# Minibinder design against NusB

The target was the transcription antitermination protein NusB from Alphaproteobacteria.

Target sequence: MVEPKKPFMRKPPPKTGDKKPGDRKANRRGAARLAAVQALYQMDIGGAGIDDTFAEFESHWIGNEVEGDQYLPAEAAFFRDIVSGVVRDQTKLDPLIDEALAKGWPLARIDAIIRAVMRAGAYELEHRKDIPARVVVSEYVDVAHAFVEKDETGMVNAVLDQIARQFRADEFTK

Starting minibinder: SEEERREKALRHLERLREIVERNRGKLSDEDYKELLEAIEETEKSVGDPEINVFVVIANILYAIMVLVMRNQ

Predicted starting complex, target first:
């Protein structure tokens, strides 16, 4: 190939929206979750190491300032926390996800995108008790909504709800 | 193996195509065409050792996510 076409490496600008400050912080956390899911997916399908993955994402994704300060240091730290936390805790989290999946649907057989969503969500439920479990579940269902049909988002919701009840029984009292 | 890695990459690219087609109604004509072209170009590059096709696959997935969620 004499003149290779440029690879698809350009990041789209994040959607800013003119919302109240609280809404913009929620959007930035949502963007960090989305980036974490993508990073976990990339590591899963390509076998990339975490350091190379962070370098790629921070040079191309989080540092891109198309419309001002869209990627704040706190959101970058949140992204890194999720990705490194999943890698650290995967041997604990994966069995819990696998147990919550329907019989005949082992974690290794589900779509890699959905697996990344479930891993990130399970980590956040374990580690980020400052965020209500129902919020965490809803946020990751929303991430999954972009990719999959209602059946698959229902699966994400059911799996993460079960894991939430295991990690945070006090939030589900009756 | 290299052959298994290529087959894996092609399988993920086909999954991306399915996601784009499923979300056709949420994508502008321009975005739809651009995403399909990116997928096609990446398919042509799976054997190119200078391109980490899994990075490109992940970037396409992120673009799909952002574009689809923006138009909800």
């Amino acid at each position: 190939m004499v003149e290779p076409k440029k690879p698809f490496m350009r990041k789209p600008p994040p959607k800013t929206g003119d919302k109240k400050p609280g809404d913009r912080k929620a959007n930035r956390r949502g963007a960090a979750r989305l980036a974490a899911v993508q990073a976990l997916y990339q590591m899963d399908i390509g076998g990339a190491g975490i350091d190379d993955t962070f370098a790629e994402f921070e040079s191309h994704w989080i540092g891109n300032e198309v419309e001002g300060d869209q990627y704040l240091p706190a959101e970058a730290a949140f992204f890194r926390d999720i990705v490194s936390g999943v890698v650290r805790d995967q041997t604990k989290l994966d069995p819990l996800i696998d147990e919550a999946l329907a019989k005949g649907w082992p974690l290794a057989r589900i779509d890699a995108i959905i697996r990344a969503v479930m891993r990130a969500g399970a980590y956040e439920l374990e580690h980020r008790k400052d965020i209500p479990a129902r919020v965490v579940v809803s946020e990751y269902v929303d991430v999954a909504h972009a990719f999959v049909e209602k059946d698959e988002t229902g699966m994400v919701n059911a799996v993460l709800d079960q894991i939430a009840r295991q990690f945070r029984a006090d939030e589900f009292t009756k | 193996s290299e052959e298994e890695r290529r087959e894996k990459a092609l399988r993920h690219l086909e999954r991306l195509r399915e996601i784009v087609e499923r979300n056709r109604g949420k994508l502008s004509d321009e975005d739809y065409k651009e995403l399909l072209e990116a997928i096609e170009e990446t398919e042509k590059s799976v054997g190119d050792p200078e391109i980490n096709v899994f990075v490109v696959i992940a970037n396409i997935l992120y673009a799909i996510m952002v574009l689809v969620m923006r138009n909800q």

All structures and effects on binding described here were computed, not measured in an experiment.

1. The mutation I60F was predicted to bind about as well as the starting design, which remained the incumbent, the best design so far. In the binder's third helix, I60 had rested against F8 in the target's N-terminal loop. The larger phenylalanine found no steady partner, and the salt bridge from binder R15 to target E152 also disappeared. Neither contact therefore seemed essential.

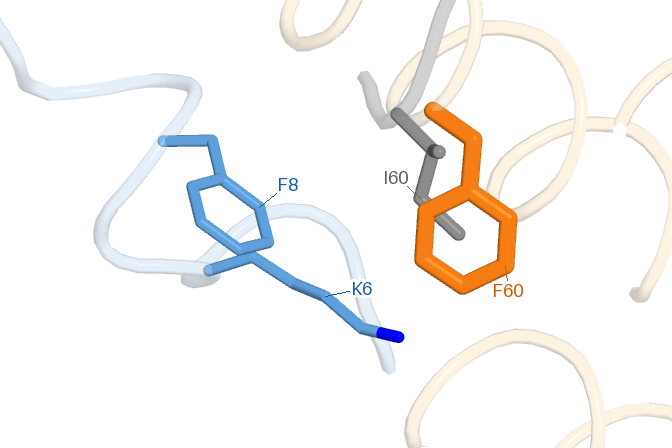
Binder mutation I60F beside target K6 and F8, with the old side chain in gray, the new one in orange and target residues in blue. Throughout, dashed lines are the polar contacts of just the one model drawn; the description keeps to bonds found in a majority of the models.

2. G25D with N71R left the modelled interface essentially unchanged, and the incumbent stayed. These positions, in the first and third helices, had no steady target contact before or after, so the new charges had no direct partner. Elsewhere, binder M69 reached target D142, while binder R15 again lost target E152.

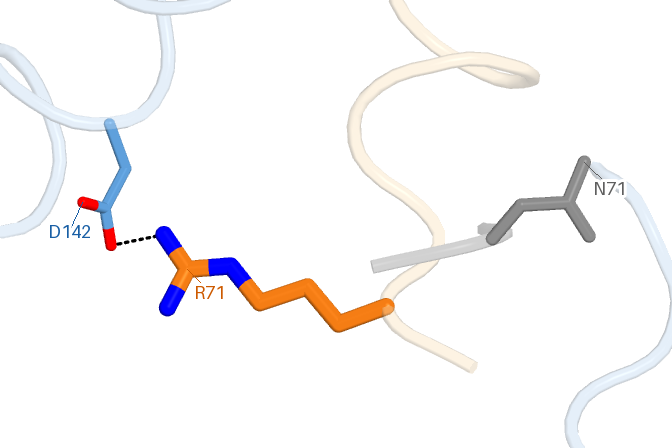
N71R near target D142, with the old binder laid onto the new pose.

3. I60T with L61G produced a large predicted loss and was discarded. Binder I60 had touched target F8, and its neighbor L61 had nestled among target Y41, I113 and F147. The candidate could not be placed reliably on the target. Glycine would leave that hydrophobic patch unfilled and favors helices poorly, making L61G the likelier cause, although the mutations were not separated.

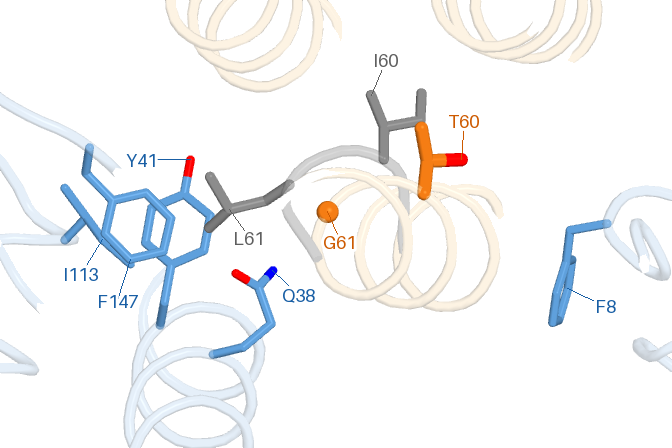
L61G and I60T with target F8, Q38, Y41, I113 and F147.

4. Combining H12M and V66M gave a poorer predicted binder, so the incumbent was retained. In the first helix, H12 had hydrogen-bonded to target Y41 and lain against both Y41 and I45. In the third, V66 had only grazed target P12, P13 and L34. Methionine cannot reproduce histidine's hydrogen bond, but with two mutations and an uncertain binding mode, that explanation remained tentative.

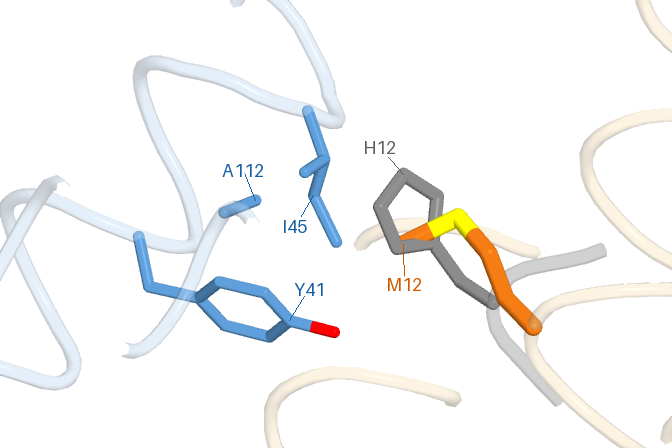
H12M with target Y41, I45 and A112.

5. A58V was predicted to impair binding and was dropped. This third-helix alanine had sat against target Y41 and Q42, with its backbone hydrogen-bonded to target Q38. The variant yielded no dependable model of the complex. Valine branches right next to the backbone, so it probably crowded a spot where binder and target approach closely.

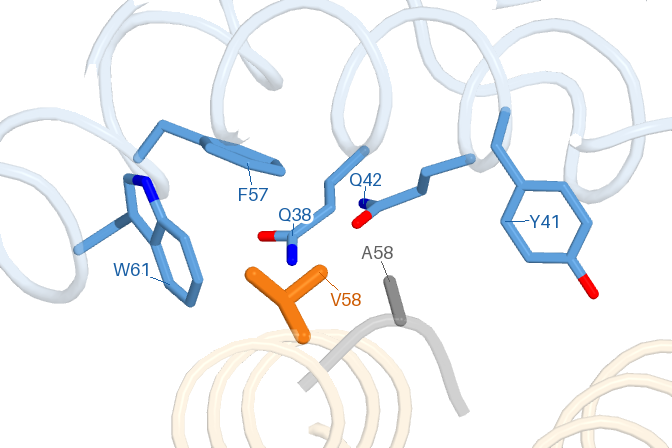
A58V among target Q38, Y41, Q42, F57 and W61.

6. With F54R the modelled interface deteriorated, and the incumbent stood. Early in the third helix, F54 had covered target I45 and G46. No trustworthy placement emerged for the variant, but a flexible, charged arginine was plausibly a poor substitute for a flat, nonpolar ring on this uncharged surface.

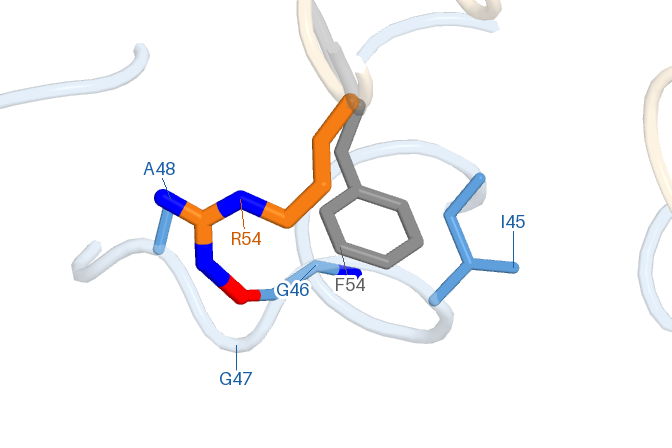
F54R beside target I45, G46, G47 and A48.

7. V55N and A63M, both in the third helix, brought no clear predicted change and were not kept. V55 had only brushed target Q42 and E56, whereas asparagine lay against Q42 and hydrogen-bonded to it. Methionine preserved A63's contact with target F8 and extended to target R10. Meanwhile, binder K8 lost its packing against target I45. New contacts alone thus did not guarantee a predicted gain.

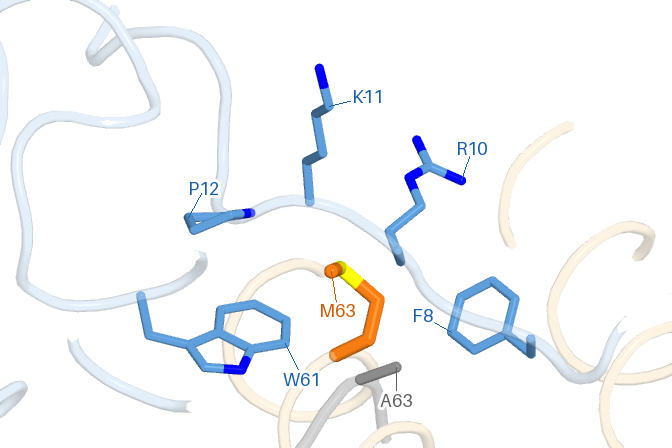
A63M with target F8, R10, K11, P12 and W61.

8. The candidate carrying K8M and R22E was predicted to bind far worse and was rejected. In the first helix, K8 had touched target I45 and hydrogen-bonded to its backbone, while R22 had formed a salt bridge with target E149. The new binding mode was unresolved. Glutamate at position 22 would set one negative charge against another, a plausible cause, though a contribution from K8M could not be excluded.

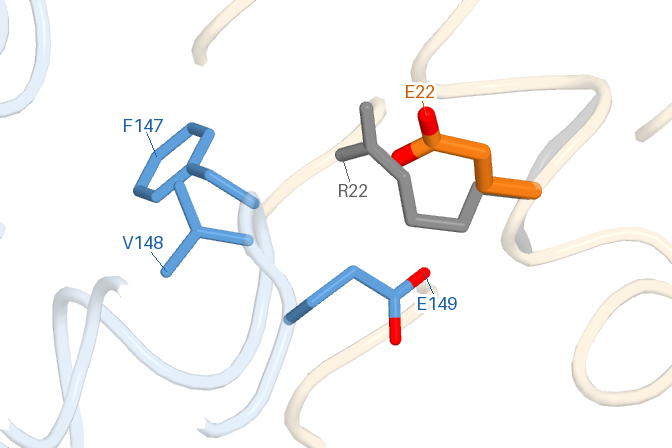
R22E near target F147, V148 and E149, with the variant laid onto the earlier design's pose.

9. Y62F with M69L, in the third helix, was about level with the incumbent as a predicted binder and did not replace it. Y62 had contacted target P12, L34 and Q38; phenylalanine kept Q38 and met R10 instead of the others. At position 69, the contact moved from target A146 to L34. Binder R15 gained a hydrogen bond to the backbone of target F147, and binder I57 lost target Y41. These hydrophobic side chains apparently had alternative ways to fit.

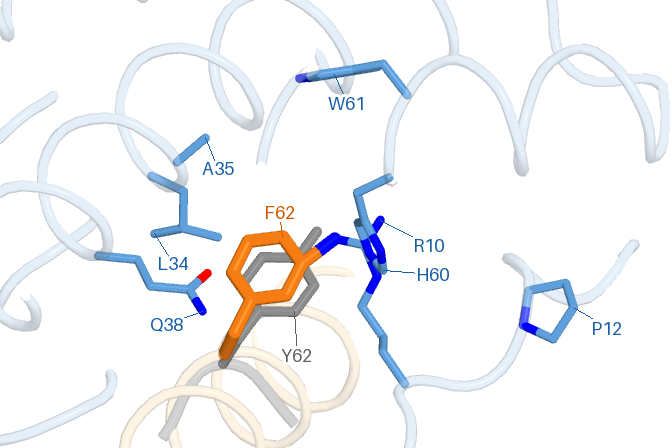
Y62F with target R10, P12, L34, A35, Q38, H60 and W61.

10. K8Y with M69I made little difference to predicted binding, and the incumbent remained. Tyrosine still leaned on target I45 but lacked lysine's hydrogen bond to the backbone, suggesting that this bond was dispensable. Isoleucine at position 69, like leucine before it, traded target A146 for L34. The salt bridge between binder R15 and target E152 was lost once more.

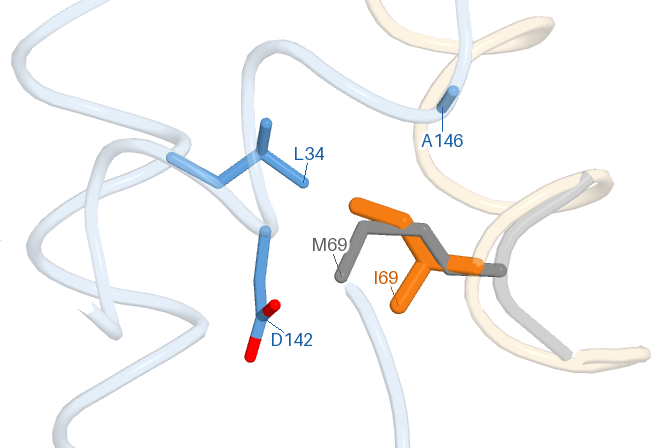
M69I with target L34, D142 and A146.

11. E41L with Y62F was neither a predicted gain nor a loss, and was set aside. Position 41, in the binder's second helix, touched target K5 as either glutamate or leucine, so its charge seemed unimportant. F62 retained target L34 and Q38 but not P12. As in candidate 9, the tyrosine hydroxyl appeared unnecessary in this background.

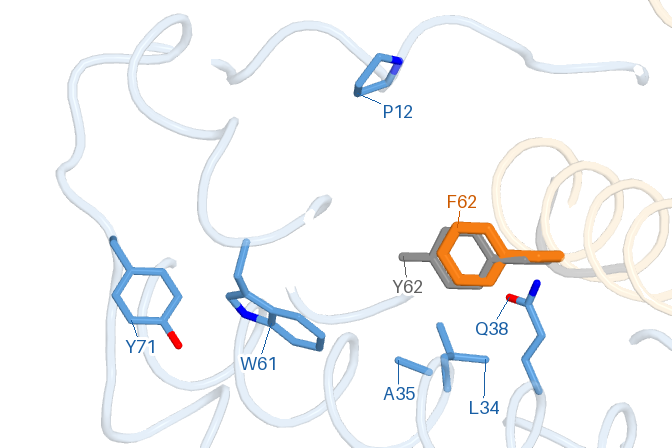
Y62F with target P12, L34, A35, Q38, W61 and Y71.

12. I57V with A58E was predicted to impair binding severely, leaving the incumbent in place. In the third helix, I57 had lain against target Y41 and I45, next to A58's close approach to target Q38, Y41 and Q42. The complex could not be modelled with confidence. A large, charged glutamate would suit the tight space inferred from A58V poorly, although shortening residue 57 may also have contributed.

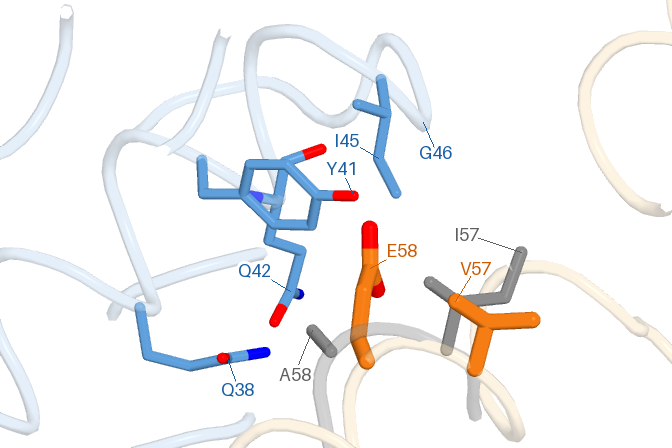
A58E and I57V with target Q38, Y41, Q42, I45 and G46.

13. H12W with L61R made a much poorer predicted binder and was discarded. Both positions had engaged target Y41, with H12 also reaching I45 and L61 reaching I113 and F147. The variant's position on the target was uncertain. Arginine would bring charge into a hydrophobic patch, and tryptophan would add bulk beside it; either could have been responsible.

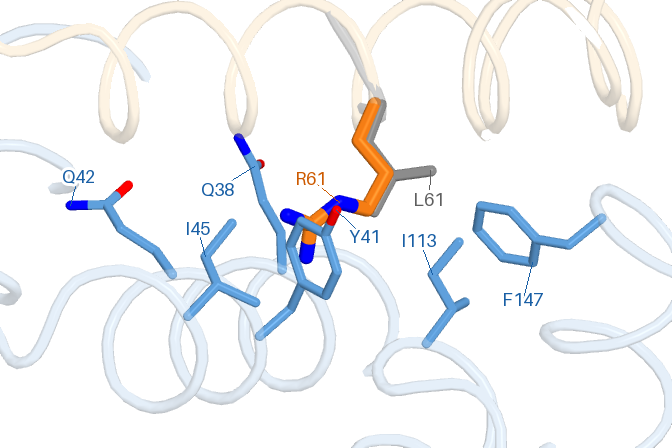
L61R with target Q38, Y41, Q42, I45, I113 and F147, the variant laid onto the earlier design's pose.

14. With E37K and I57L the modelled interface improved greatly, and this candidate became the incumbent. Position 37, in the second helix, had no steady target contact with either charge. L57 kept target I45 but gave up Y41, and binder R15 lost target E152. These contacts did not explain the gain. Leucine generally favors helices more than isoleucine does, and the charge reversal may have altered electrostatics, but neither mutation was tested alone.

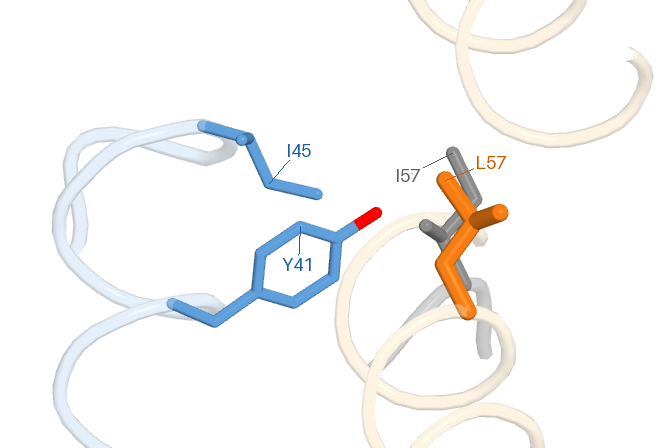
I57L beside target Y41 and I45.

15. R70A was predicted to improve binding and joined E37K and I57L in the incumbent. Near the end of the third helix, arginine had only skimmed target P12, and alanine made no steady contact. The gain therefore had no obvious new interaction behind it. Removing a long, positive side chain near the target's basic R10 and K11 may have helped, as may alanine's preference for helices.

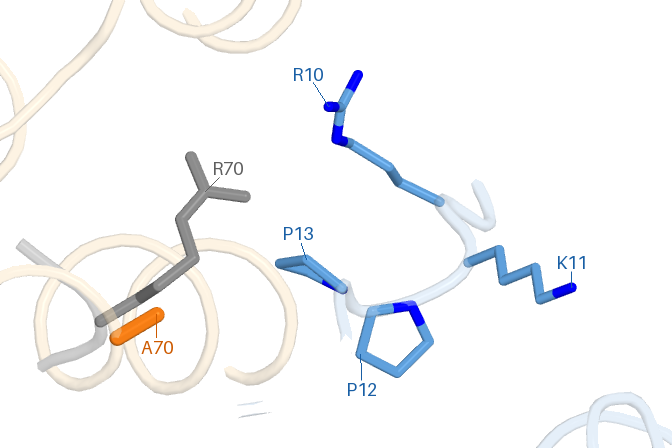
R70A near target R10, K11, P12 and P13.

16. F54Y was predicted to bind worse than the incumbent and was not adopted. Tyrosine covered target I45 and G46 just as phenylalanine had, so the contacts gave no direct explanation. Its hydroxyl may have been costly to strip of water without a hydrogen-bonding partner. Together with F54R, this suggested a preference for a wholly nonpolar side chain here.

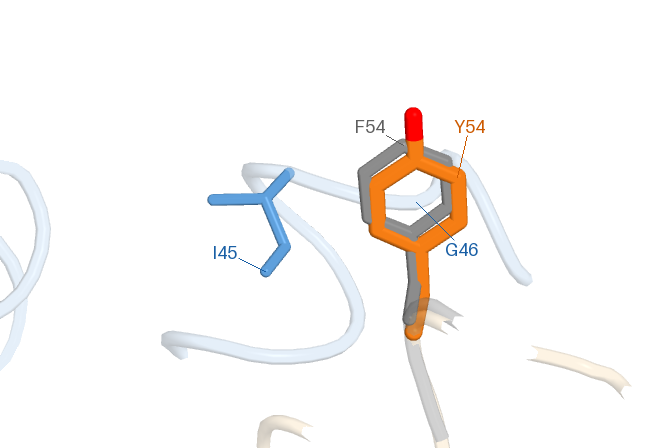
F54Y beside target I45 and G46.

17. I64T with L67F, both in the third helix, caused a large predicted loss, and the incumbent held. I64 had pressed against target F147, which the smaller, more polar threonine no longer did steadily. Phenylalanine reached target P12 and P13, where L67 had made no lasting contact, and binder I51 picked up target K5. The additions may have been worth less than the hydrophobic cover on F147, though F67 could itself have been disruptive.

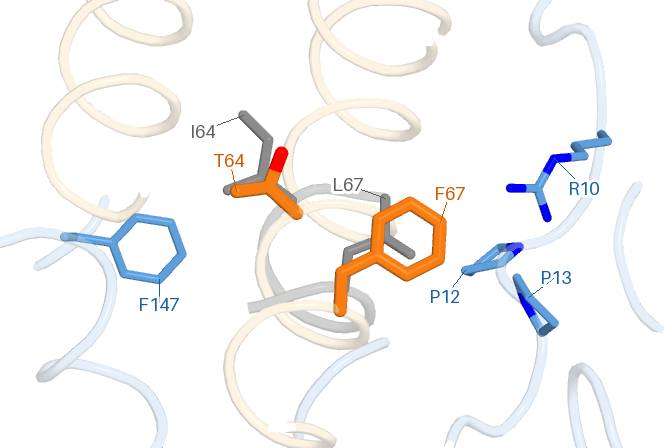
L67F and I64T with target R10, P12, P13 and F147.

18. I19V with E21K, both in the first helix, gave a better predicted binder and became the incumbent. The shorter valine preserved the contact with target F147, while position 21 had no steady target partner as glutamate or lysine. The contacts did not account for the gain, and neither mutation could be credited individually.

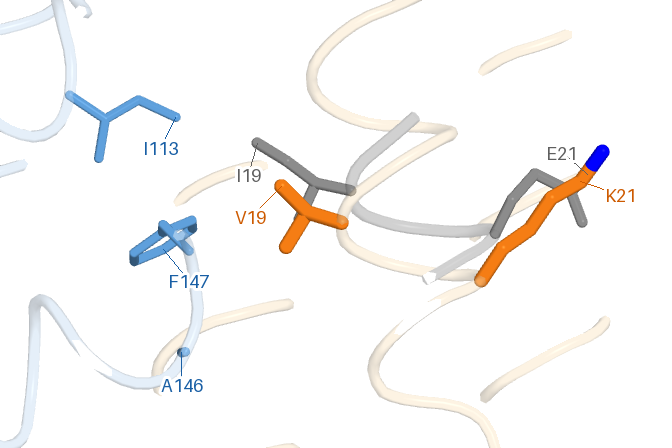
I19V and E21K with target I113, A146 and F147.

The best design overall was candidate 18, carrying I19V, E21K, E37K, I57L and R70A. It was predicted to bind far better than the starting design, with a confidently modelled interface.

Final minibinder: SEEERREKALRHLERLREVVKRNRGKLSDEDYKELLKAIEETEKSVGDPEINVFVVLANILYAIMVLVMANQ

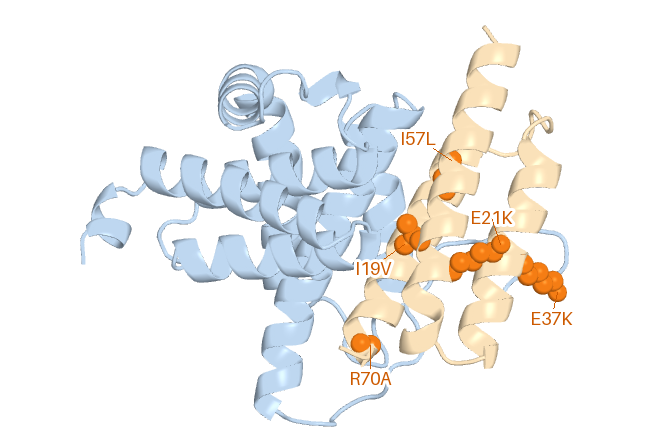
The final complex, with the target in pale blue, the binder in pale orange and side chains that differ from the start as orange spheres.

The predictions favored a hydrophobic face on the binder's third helix. Its center was L61, against target Y41, I113 and F147, with binder V19, I64 and M65 also surrounding F147. Target I45 was met by binder L57 and by F54, where phenylalanine outperformed both tyrosine and arginine. Position 58 favored a small alanine, close to target Q38 and Q42.

The first helix supplied polar contacts. In the final model, binder H12 hydrogen-bonded to target Y41, R15 paired with target D111, and R22 paired with target E149. Binder R15, R22 and N23 also hydrogen-bonded to the target backbone between H145 and V148. These contacts favored hydrogen-bonding side chains and positive charge opposite the target's acids, although none was tested in isolation. Binder positions 8, 41, 55, 60, 62, 63 and 69 tolerated the substitutions seen in the neutral candidates, and position 70 favored alanine over arginine.

The predictions argued most directly against enlarging residue 58 or adding polarity at 54. On the evidence of paired mutations, they also disfavored glycine or charge at 61, a small polar residue at 64, replacement of H12, and an acid opposite target E149.